Biochemist: The target is a bacterial anti-sigma factor antagonist: MTVETKENGNEITIKPVGRLDTTTAPQLEIQINAVLEKAEQLILDFEELEYLSSAGLRVLLSAHKAFMKKGSGKMLICHVNETIYEVFEVTGFLDILNIE

The starting antibody Fv is: VH: QVQLQQSDAELVKPGASVKISCKASGYDFDFLILHWVKQKPEQGLEWIGYILVIIDIPKYNEKFKGKATLTADKSSSTAYMQLNSLTSEDSAVYFCKMGFIRYWGQGTTLTVSS VL: DIVMTQSQKFMSTSLGNRVSVTCKASQNSGKRLAWFQQKPGQSPKTLIYSTNRIKSGVPDRFTGSGSGTDFTLTINNVQSEDLAEYFCQQYRNGIDTFGGGTKLEIK

A model of the two together, with the target as the first chain:
């Protein structure tokens, strides 16, 4: 997995490529935490993400919780493929996470 | 195998409180959104609220604010619903269910009788 | 909140027939619509989620359709075990609201 990061002011886009699994999830978590304080909008662009494991899902929920505790900024997930979208829907997290 | 096991039926007097439990197994409890639903004969199903376990925050149907209190205990993988100031209108079957409708508990019958 | 309406409270049919149970939402619920079956004295059983997705273990004679505000559960080749009440449920924004139910009687 590769992780691409773009900054446009306080709008930060992180684009994971490939698989978000046990071995790769910690790297995404580090990237998110590095921008947490300055991000007014964090965009996780899943256009090239093929797979999301439970380890990946824990990172997303922990990041969501971190933004709630911070009290400012928001995390948005976009370009989710049909397989990953179904995981969010059947778990109920589609209504908790900000997914477009 | 995922399972939601609820506590046994309760017979209580008006004015009392009751705490109904819902124990989850076969799934990571932290990732659960546990909903509670009231069912009376002739009146169908009413959503009471949910608890989002990972951040320990409940959300309530406005109708049930003050009546119901939703909590979760991660160490026992158990969610709880407490109902206060019971009246005959609270007599119903109460279900816990996962946030999306994959699994329902077996139901807990509450009878409030003077 | 999104109000769910099942306009037919009772329906009657014969074995082998096709029946359609309808449900109308007061606002666009997207695809976040489920159908469940409840037999007397039993807990609800989920049949359909995401409008048209059949839950594992449910007979394929149950199908779901619709979009936006108008949704339909179709039961093909009705069997005697299909005697039950059928509820729609929307779950947009994590808030559950339920239709009033449709009781299916089999003659």
């Amino acid at each position: 997995m590769t992780v691409e990061t773009k900054e446009n002011g306080n709008e930060i886009t992180i684009k994971p490529v490939g698989r978000l699994d046990t071995t790769t999830a910690p790297q995404l978590e580090i990237q998110i935490n590095a921008v947490l304080e300055k991000a007014e909008q964090l965009i996780l662009d899943f256009e090239e993400l093929e797979y999301l494991s439970s380890a990946g899902l824990r990172v997303l929920l922990s990041a969501h919780k971190a933004f709630m505790k911070k009290g400012s900024g928001k995390m948005l997930i976009c370009h989710v493929n049909e397989t990953i979208y179904e995981v969010f829907e059947v778990t109920g997290f589609l209504d908790i996470l900000n997914i477009e | 195998q995922v399972q939601l096991q609820q506590s046994d039926a309760e017979l209580v007097k008006p004015g009392a409180s009751v705490k109904i439990s819902c124990k989850a197994s076969g799934y990571d409890f932290d990732f659960l959104i546990l909903h509670w639903v009231k069912q009376k004969p002739e009146q169908g199903l009413e959503w009471i609220g949910y608890i989002l376990v990972i951040i320990d925050i409940p959300k309530y149907n406005e109708k049930f604010k003050g009546k119901a209190t939703l909590t979760a205990d991660k160490s026992s993988s158990t969610a709880y619903m407490q109902l206060n100031s019971l009246t005959s209108e609270d007599s119903a079957v109460y279900f816990c269910k996962m946030g999306f409708i994959r699994y329902w508990g077996q139901g807990t019958t509450l009878t409030v009788s003077s | 909140d999104i109000v769910m309406t099942q306009s037919q409270k009772f329906m009657s049919t014969s074995l082998g027939n096709r029946v359609s149970v309808t449900c109308k939402a007061s606002q666009n619920s997207g695809k976040r619509l489920a159908w469940f079956q409840q037999k007397p004295g039993q807990s609800p059983k989920t049949l359909i989620y995401s409008t048209n997705r059949i839950k594992s273990g449910v007979p394929d004679r149950f199908t779901g359709s619709g979009s936006g505000t108008d949704f339909t559960l179709t039961i093909n080749n009705v069997q005697s075990e299909d005697l039950a009440e059928y509820f729609c449920q929307q779950y947009r924004n994590g808030i559950d609201t339920f239709g009033g139910g449709t009781k299916l009687e089999i003659k």

Where do they meet?

Structural biologist: On a mostly helical surface. All structures and binding changes here are computed, not measured. Binder residues are marked HC or LC and numbered sequentially along each chain; unmarked residues are the target's. The HC loops cover hydrophobic L57, L61, F93 and I96, both chains touch V90, and the LC makes polar contacts with E89 and D95.

Biochemist: Can I order HC Y27S, HC F31P and LC Y49H together without losing binding?

Structural biologist: No, predicted binding drops. In the parent, the best design so far, HC F31 lies against L57, R58 and F93, LC Y49 covers V90, and HC Y27 grazes T91. The variant cannot be placed reliably. Lost aromatic packing may be responsible, but no change is isolated.

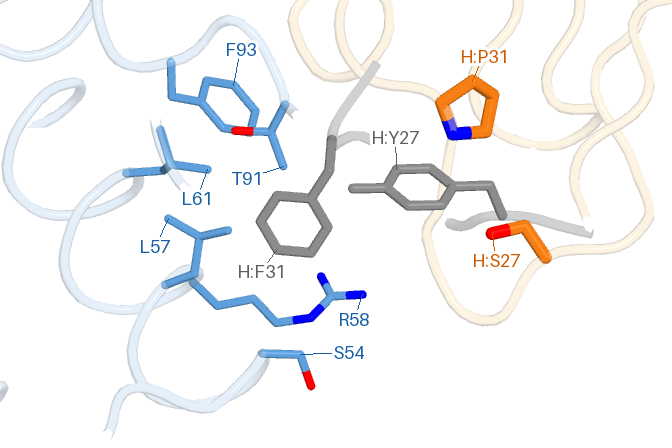
HC F31P and HC Y27S overlaid on the parent's pose, with old side chains gray, new ones orange, and target residues including L57, R58, T91 and F93 blue. These views use one predicted model apiece and draw its polar contacts as dashes; the text follows the consensus of the predictions, so the two can differ.

Biochemist: What would you expect from HC F100L with LC Y49K?

Structural biologist: I expect weaker binding. The old rings touch E89 and G92, and V90, respectively, and no dependable pose emerges without them. Lysine may be a poor neighbour for nonpolar V90.

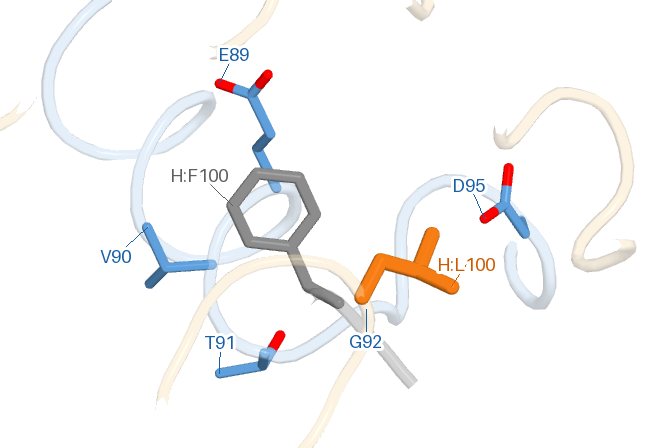
HC F100L near E89, V90 and G92.

Biochemist: Could HC I33T with HC I55L give a tighter hold?

Structural biologist: No, a looser one is predicted. HC I33 sits against G92, F93 and I96, and HC I55 against K65. The new contacts are uncertain, though a small, polar threonine may cover that greasy patch poorly.

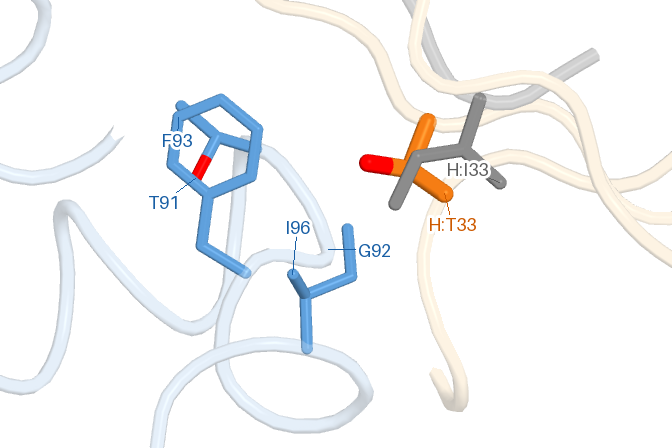
HC I33T near G92, F93 and I96.

Biochemist: Is the binder worse after LC N93K?

Structural biologist: Yes, it is predicted to bind worse. LC N93, in CDR-L3, hydrogen-bonds to D95 through its backbone. Lysine could in principle do likewise, and the variant has no trustworthy pose, so the contacts leave this unexplained.

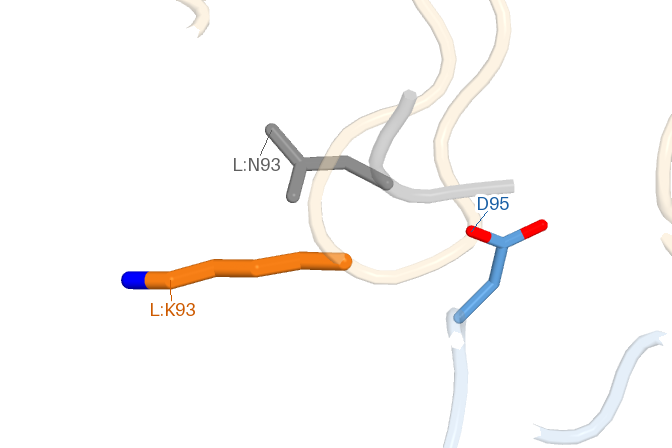
LC N93K beside D95.

Biochemist: Which way does binding move with HC I55P, HC I57L and LC Y91F?

Structural biologist: Downward in the prediction, with the pose unresolved. In the parent, HC I55 meets K65, HC I57 brushes M68, and LC Y91 hydrogen-bonds to E89. Proline could distort CDR-H2, and phenylalanine lacks tyrosine's hydroxyl; either might hurt.

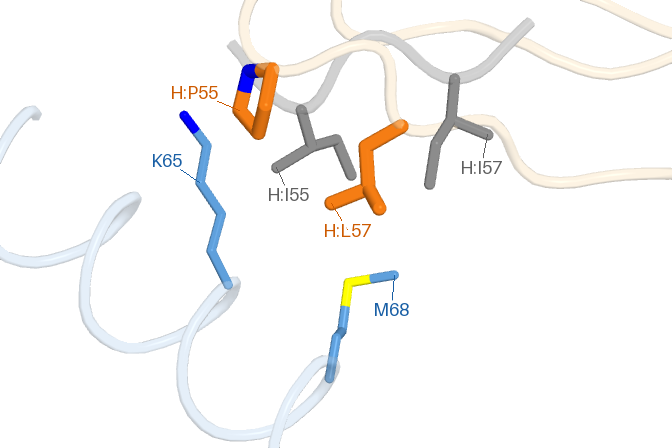
HC I55P and HC I57L near K65 and M68.

Biochemist: Can I safely order HC I55F alone?

Structural biologist: Yes, predicted binding improves. The ring keeps the K65 contact and also reaches L61, probably burying more nonpolar surface. This becomes the parent.

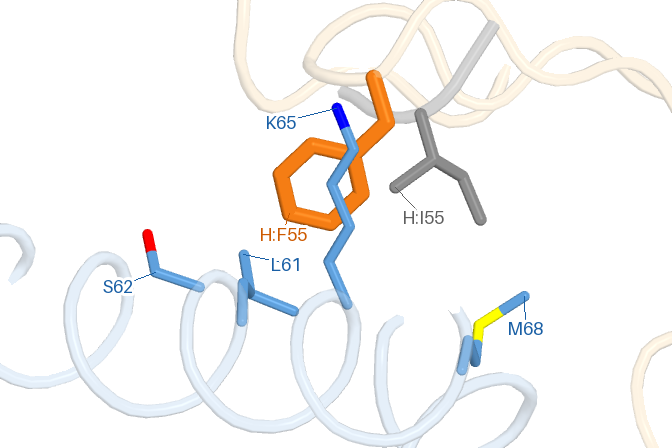
HC I55F among L61, S62, K65 and M68.

Biochemist: What should HC F31T with HC F55L do?

Structural biologist: Strengthen binding greatly, by the prediction. HC T31 keeps R58 and L61 but gives up the ring's contacts with S54, L57 and F93. HC L55 keeps K65 and trades L61 for M68. Elsewhere, HC D30 gains contact with R58, HC F100 with G92, and HC I54 forms a backbone hydrogen bond to K65. The pair may let the loops seat better, and both are carried forward. Leucine's presence here also casts suspicion on HC I33T in the earlier trial.

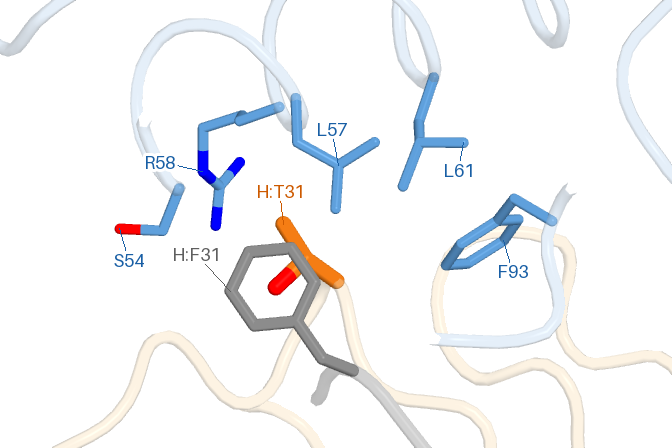
HC F31T near L57, R58, L61 and F93.

Biochemist: Could HC T31I, HC R102L and LC N93G tighten the hold?

Structural biologist: Yes, the modelled hold is tighter. HC I31 adds S54 and L57 to threonine's R58 and L61. In CDR-H3, HC L102 reaches T91 as well as arginine's V90. LC position 93 only skims D95 before and after. Broader packing plausibly helps, though credit cannot be divided. All three enter the parent.

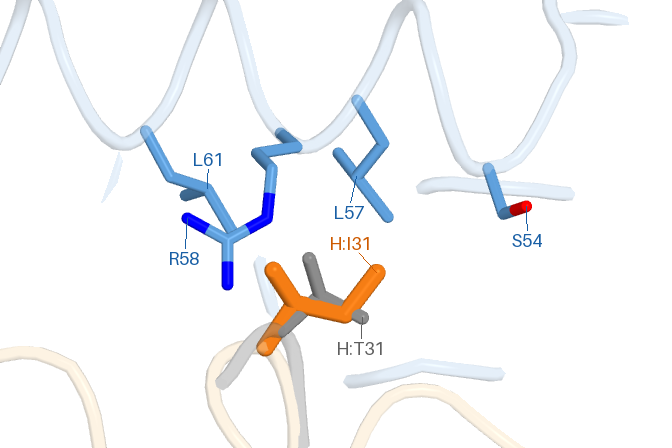
HC T31I near S54, L57, R58 and L61.

Biochemist: Does LC R32I make a worse binder than this parent?

Structural biologist: No, predicted binding is about the same. This CDR-L1 arginine touches L94 and forms a salt bridge with D95. Isoleucine leans on E89 instead, and HC L52 loses I96. The new packing may offset the losses. The parent stays.

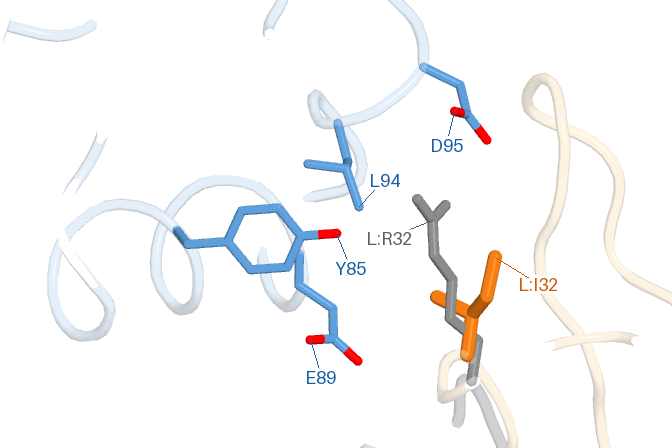
LC R32I near E89, L94 and D95.

Biochemist: Where does binding go with HC I101V and HC L102V?

Structural biologist: Nowhere; the prediction stays flat. Both positions still touch V90, while HC 102 lets go of T91, suggesting that contact is dispensable. Neither change is kept.

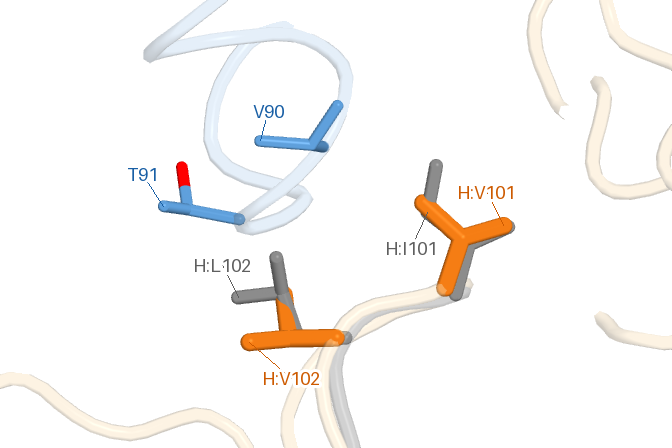
HC I101V and HC L102V beside V90 and T91.

Biochemist: Can I order HC F100A without worrying about binding?

Structural biologist: Yes, binding is expected to improve. The backbone-to-backbone hydrogen bond with V90 survives, packing moves from G92 to V90, and LC R32 gains contact with E89. A methyl group perhaps lets CDR-H3 fit more comfortably than the ring does. The change is carried forward.

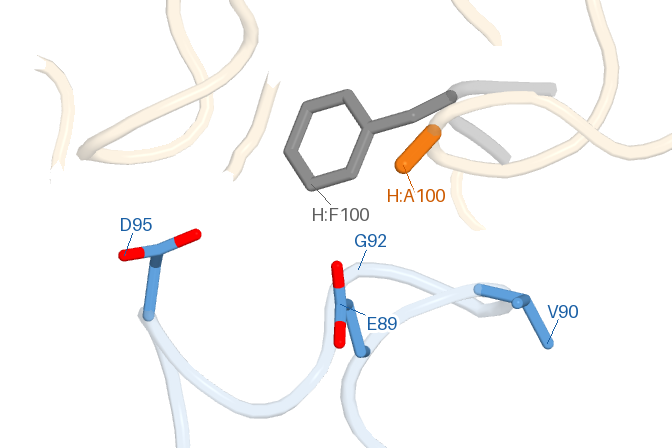
HC F100A near E89, V90 and G92.

Biochemist: What would you expect of HC I101V, LC Y49G and LC R92L?

Structural biologist: Far weaker predicted binding. HC I101 and LC Y49 both cover V90, and the tyrosine also rests against E86 and hydrogen-bonds to it. Neither replacement keeps a stable contact. LC 92 goes from brushing D95 to brushing E89, the pose shifts, and LC Y91 loses its bond to E89. Since HC I101V is tolerated in another combination, I suspect the missing ring, though this trial cannot prove it.

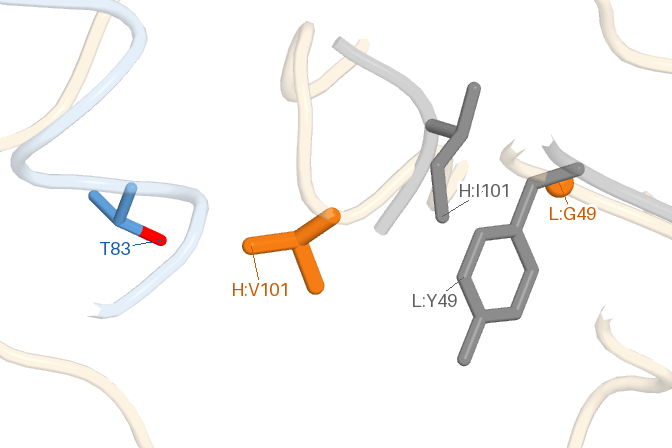
LC Y49G and HC I101V with T83, the parent overlaid on the new pose.

Biochemist: Could LC Y91K grip more tightly?

Structural biologist: No, the computed grip is looser. Tyrosine lies against E89 and hydrogen-bonds to it, whereas lysine, despite its complementary charge, merely grazes D95. Also lost are LC R32's contact with E89, LC R53's salt bridge with E86 and LC G93's backbone bond to D95. The tyrosine seems to help position its neighbours.

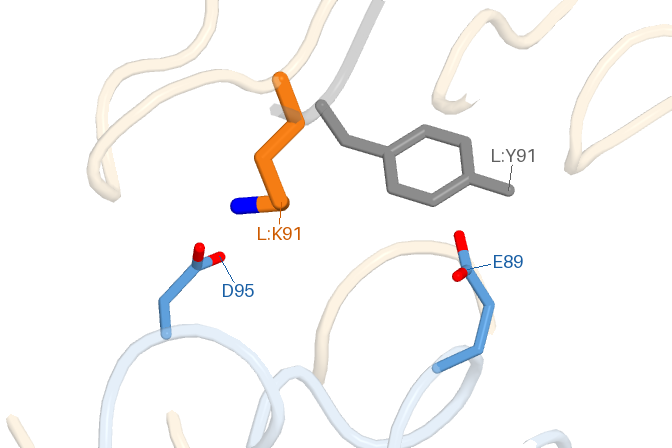
LC Y91K near E89 and D95.

Biochemist: Is LC R32M worse than the parent?

Structural biologist: No, it is predicted to bind about equally. Methionine preserves packing against E89 and L94 without the D95 salt bridge. As with isoleucine, the charge appears optional. The parent stays.

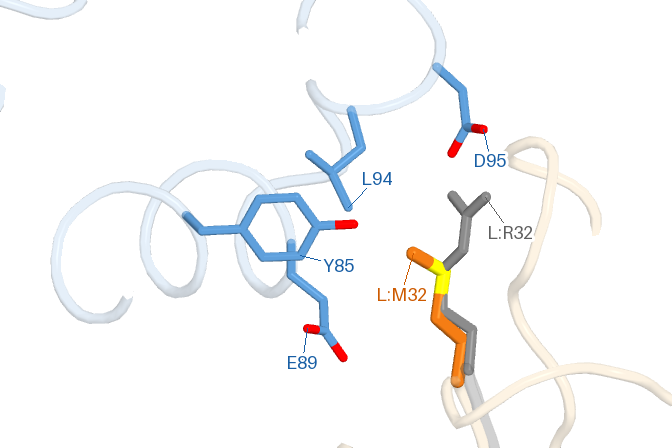
LC R32M near E89, L94 and D95.

Biochemist: Which direction does binding take with LC Y49F?

Structural biologist: Neither; predicted binding stays level. This framework position loses its hydrogen bond to E86 but still covers E86 and V90, so the ring probably matters more than the hydroxyl. Tyrosine is retained.

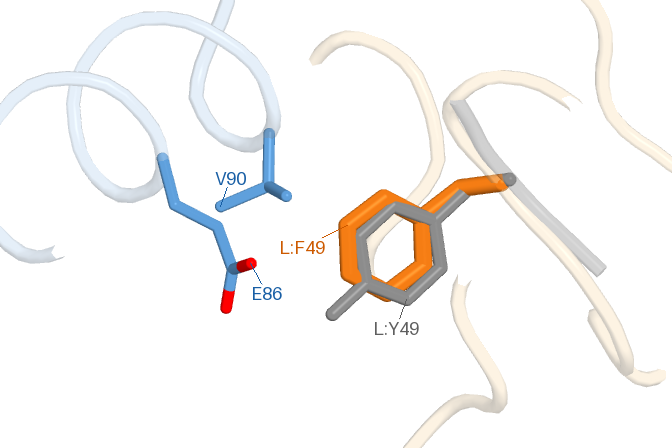
LC Y49F beside E86 and V90.

Biochemist: Which design is best overall?

Structural biologist: The one with HC F31I, HC I55L, HC F100A, HC R102L and LC N93G. It has a confidently modelled interface and is predicted to bind far better than the start: VH: QVQLQQSDAELVKPGASVKISCKASGYDFDILILHWVKQKPEQGLEWIGYILVILDIPKYNEKFKGKATLTADKSSSTAYMQLNSLTSEDSAVYFCKMGAILYWGQGTTLTVSS VL: DIVMTQSQKFMSTSLGNRVSVTCKASQNSGKRLAWFQQKPGQSPKTLIYSTNRIKSGVPDRFTGSGSGTDFTLTINNVQSEDLAEYFCQQYRGGIDTFGGGTKLEIK

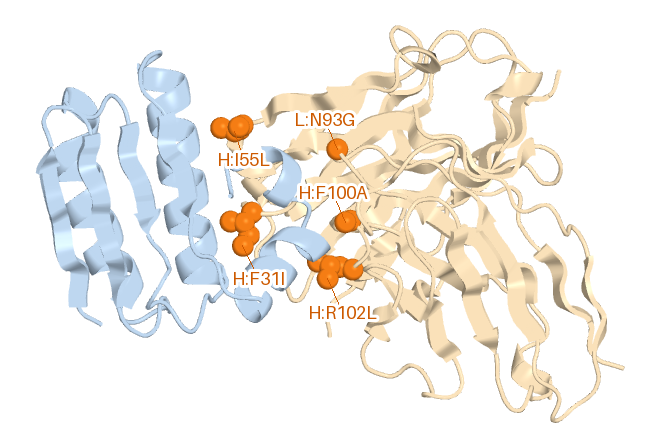
The final complex, with the target pale blue, the binder pale orange, and side chains that differ from the start as orange spheres.

Biochemist: So what does this target want from a binder?

Structural biologist: The predictions favor moderately sized aliphatic side chains: HC I31 against L57, R58 and L61, HC L55 against K65 and M68, and HC I101 and HC L102 around V90, where valines also serve. Much of that evidence comes from combined changes. HC I33 and HC L52 cover F93, and HC 100 does better with alanine than phenylalanine, its backbone bonded to V90.

Along the acidic edge, they favor an aromatic ring at LC 49, tyrosine at LC 91 facing E89, and backbone bonds from LC G93 and LC G94 to D95. LC 32 accepts arginine, isoleucine or methionine. Salt bridges join HC D28 and HC D30 to R58, and LC R53 to E82 and E86, though no trial changes those residues.

They disfavor lysine at LC 91 or LC 93. Less certainly, since these appear only in combinations, they argue against proline at HC 31 or HC 55, threonine at HC 33, phenylalanine at LC 91, and histidine, lysine or especially glycine at LC 49.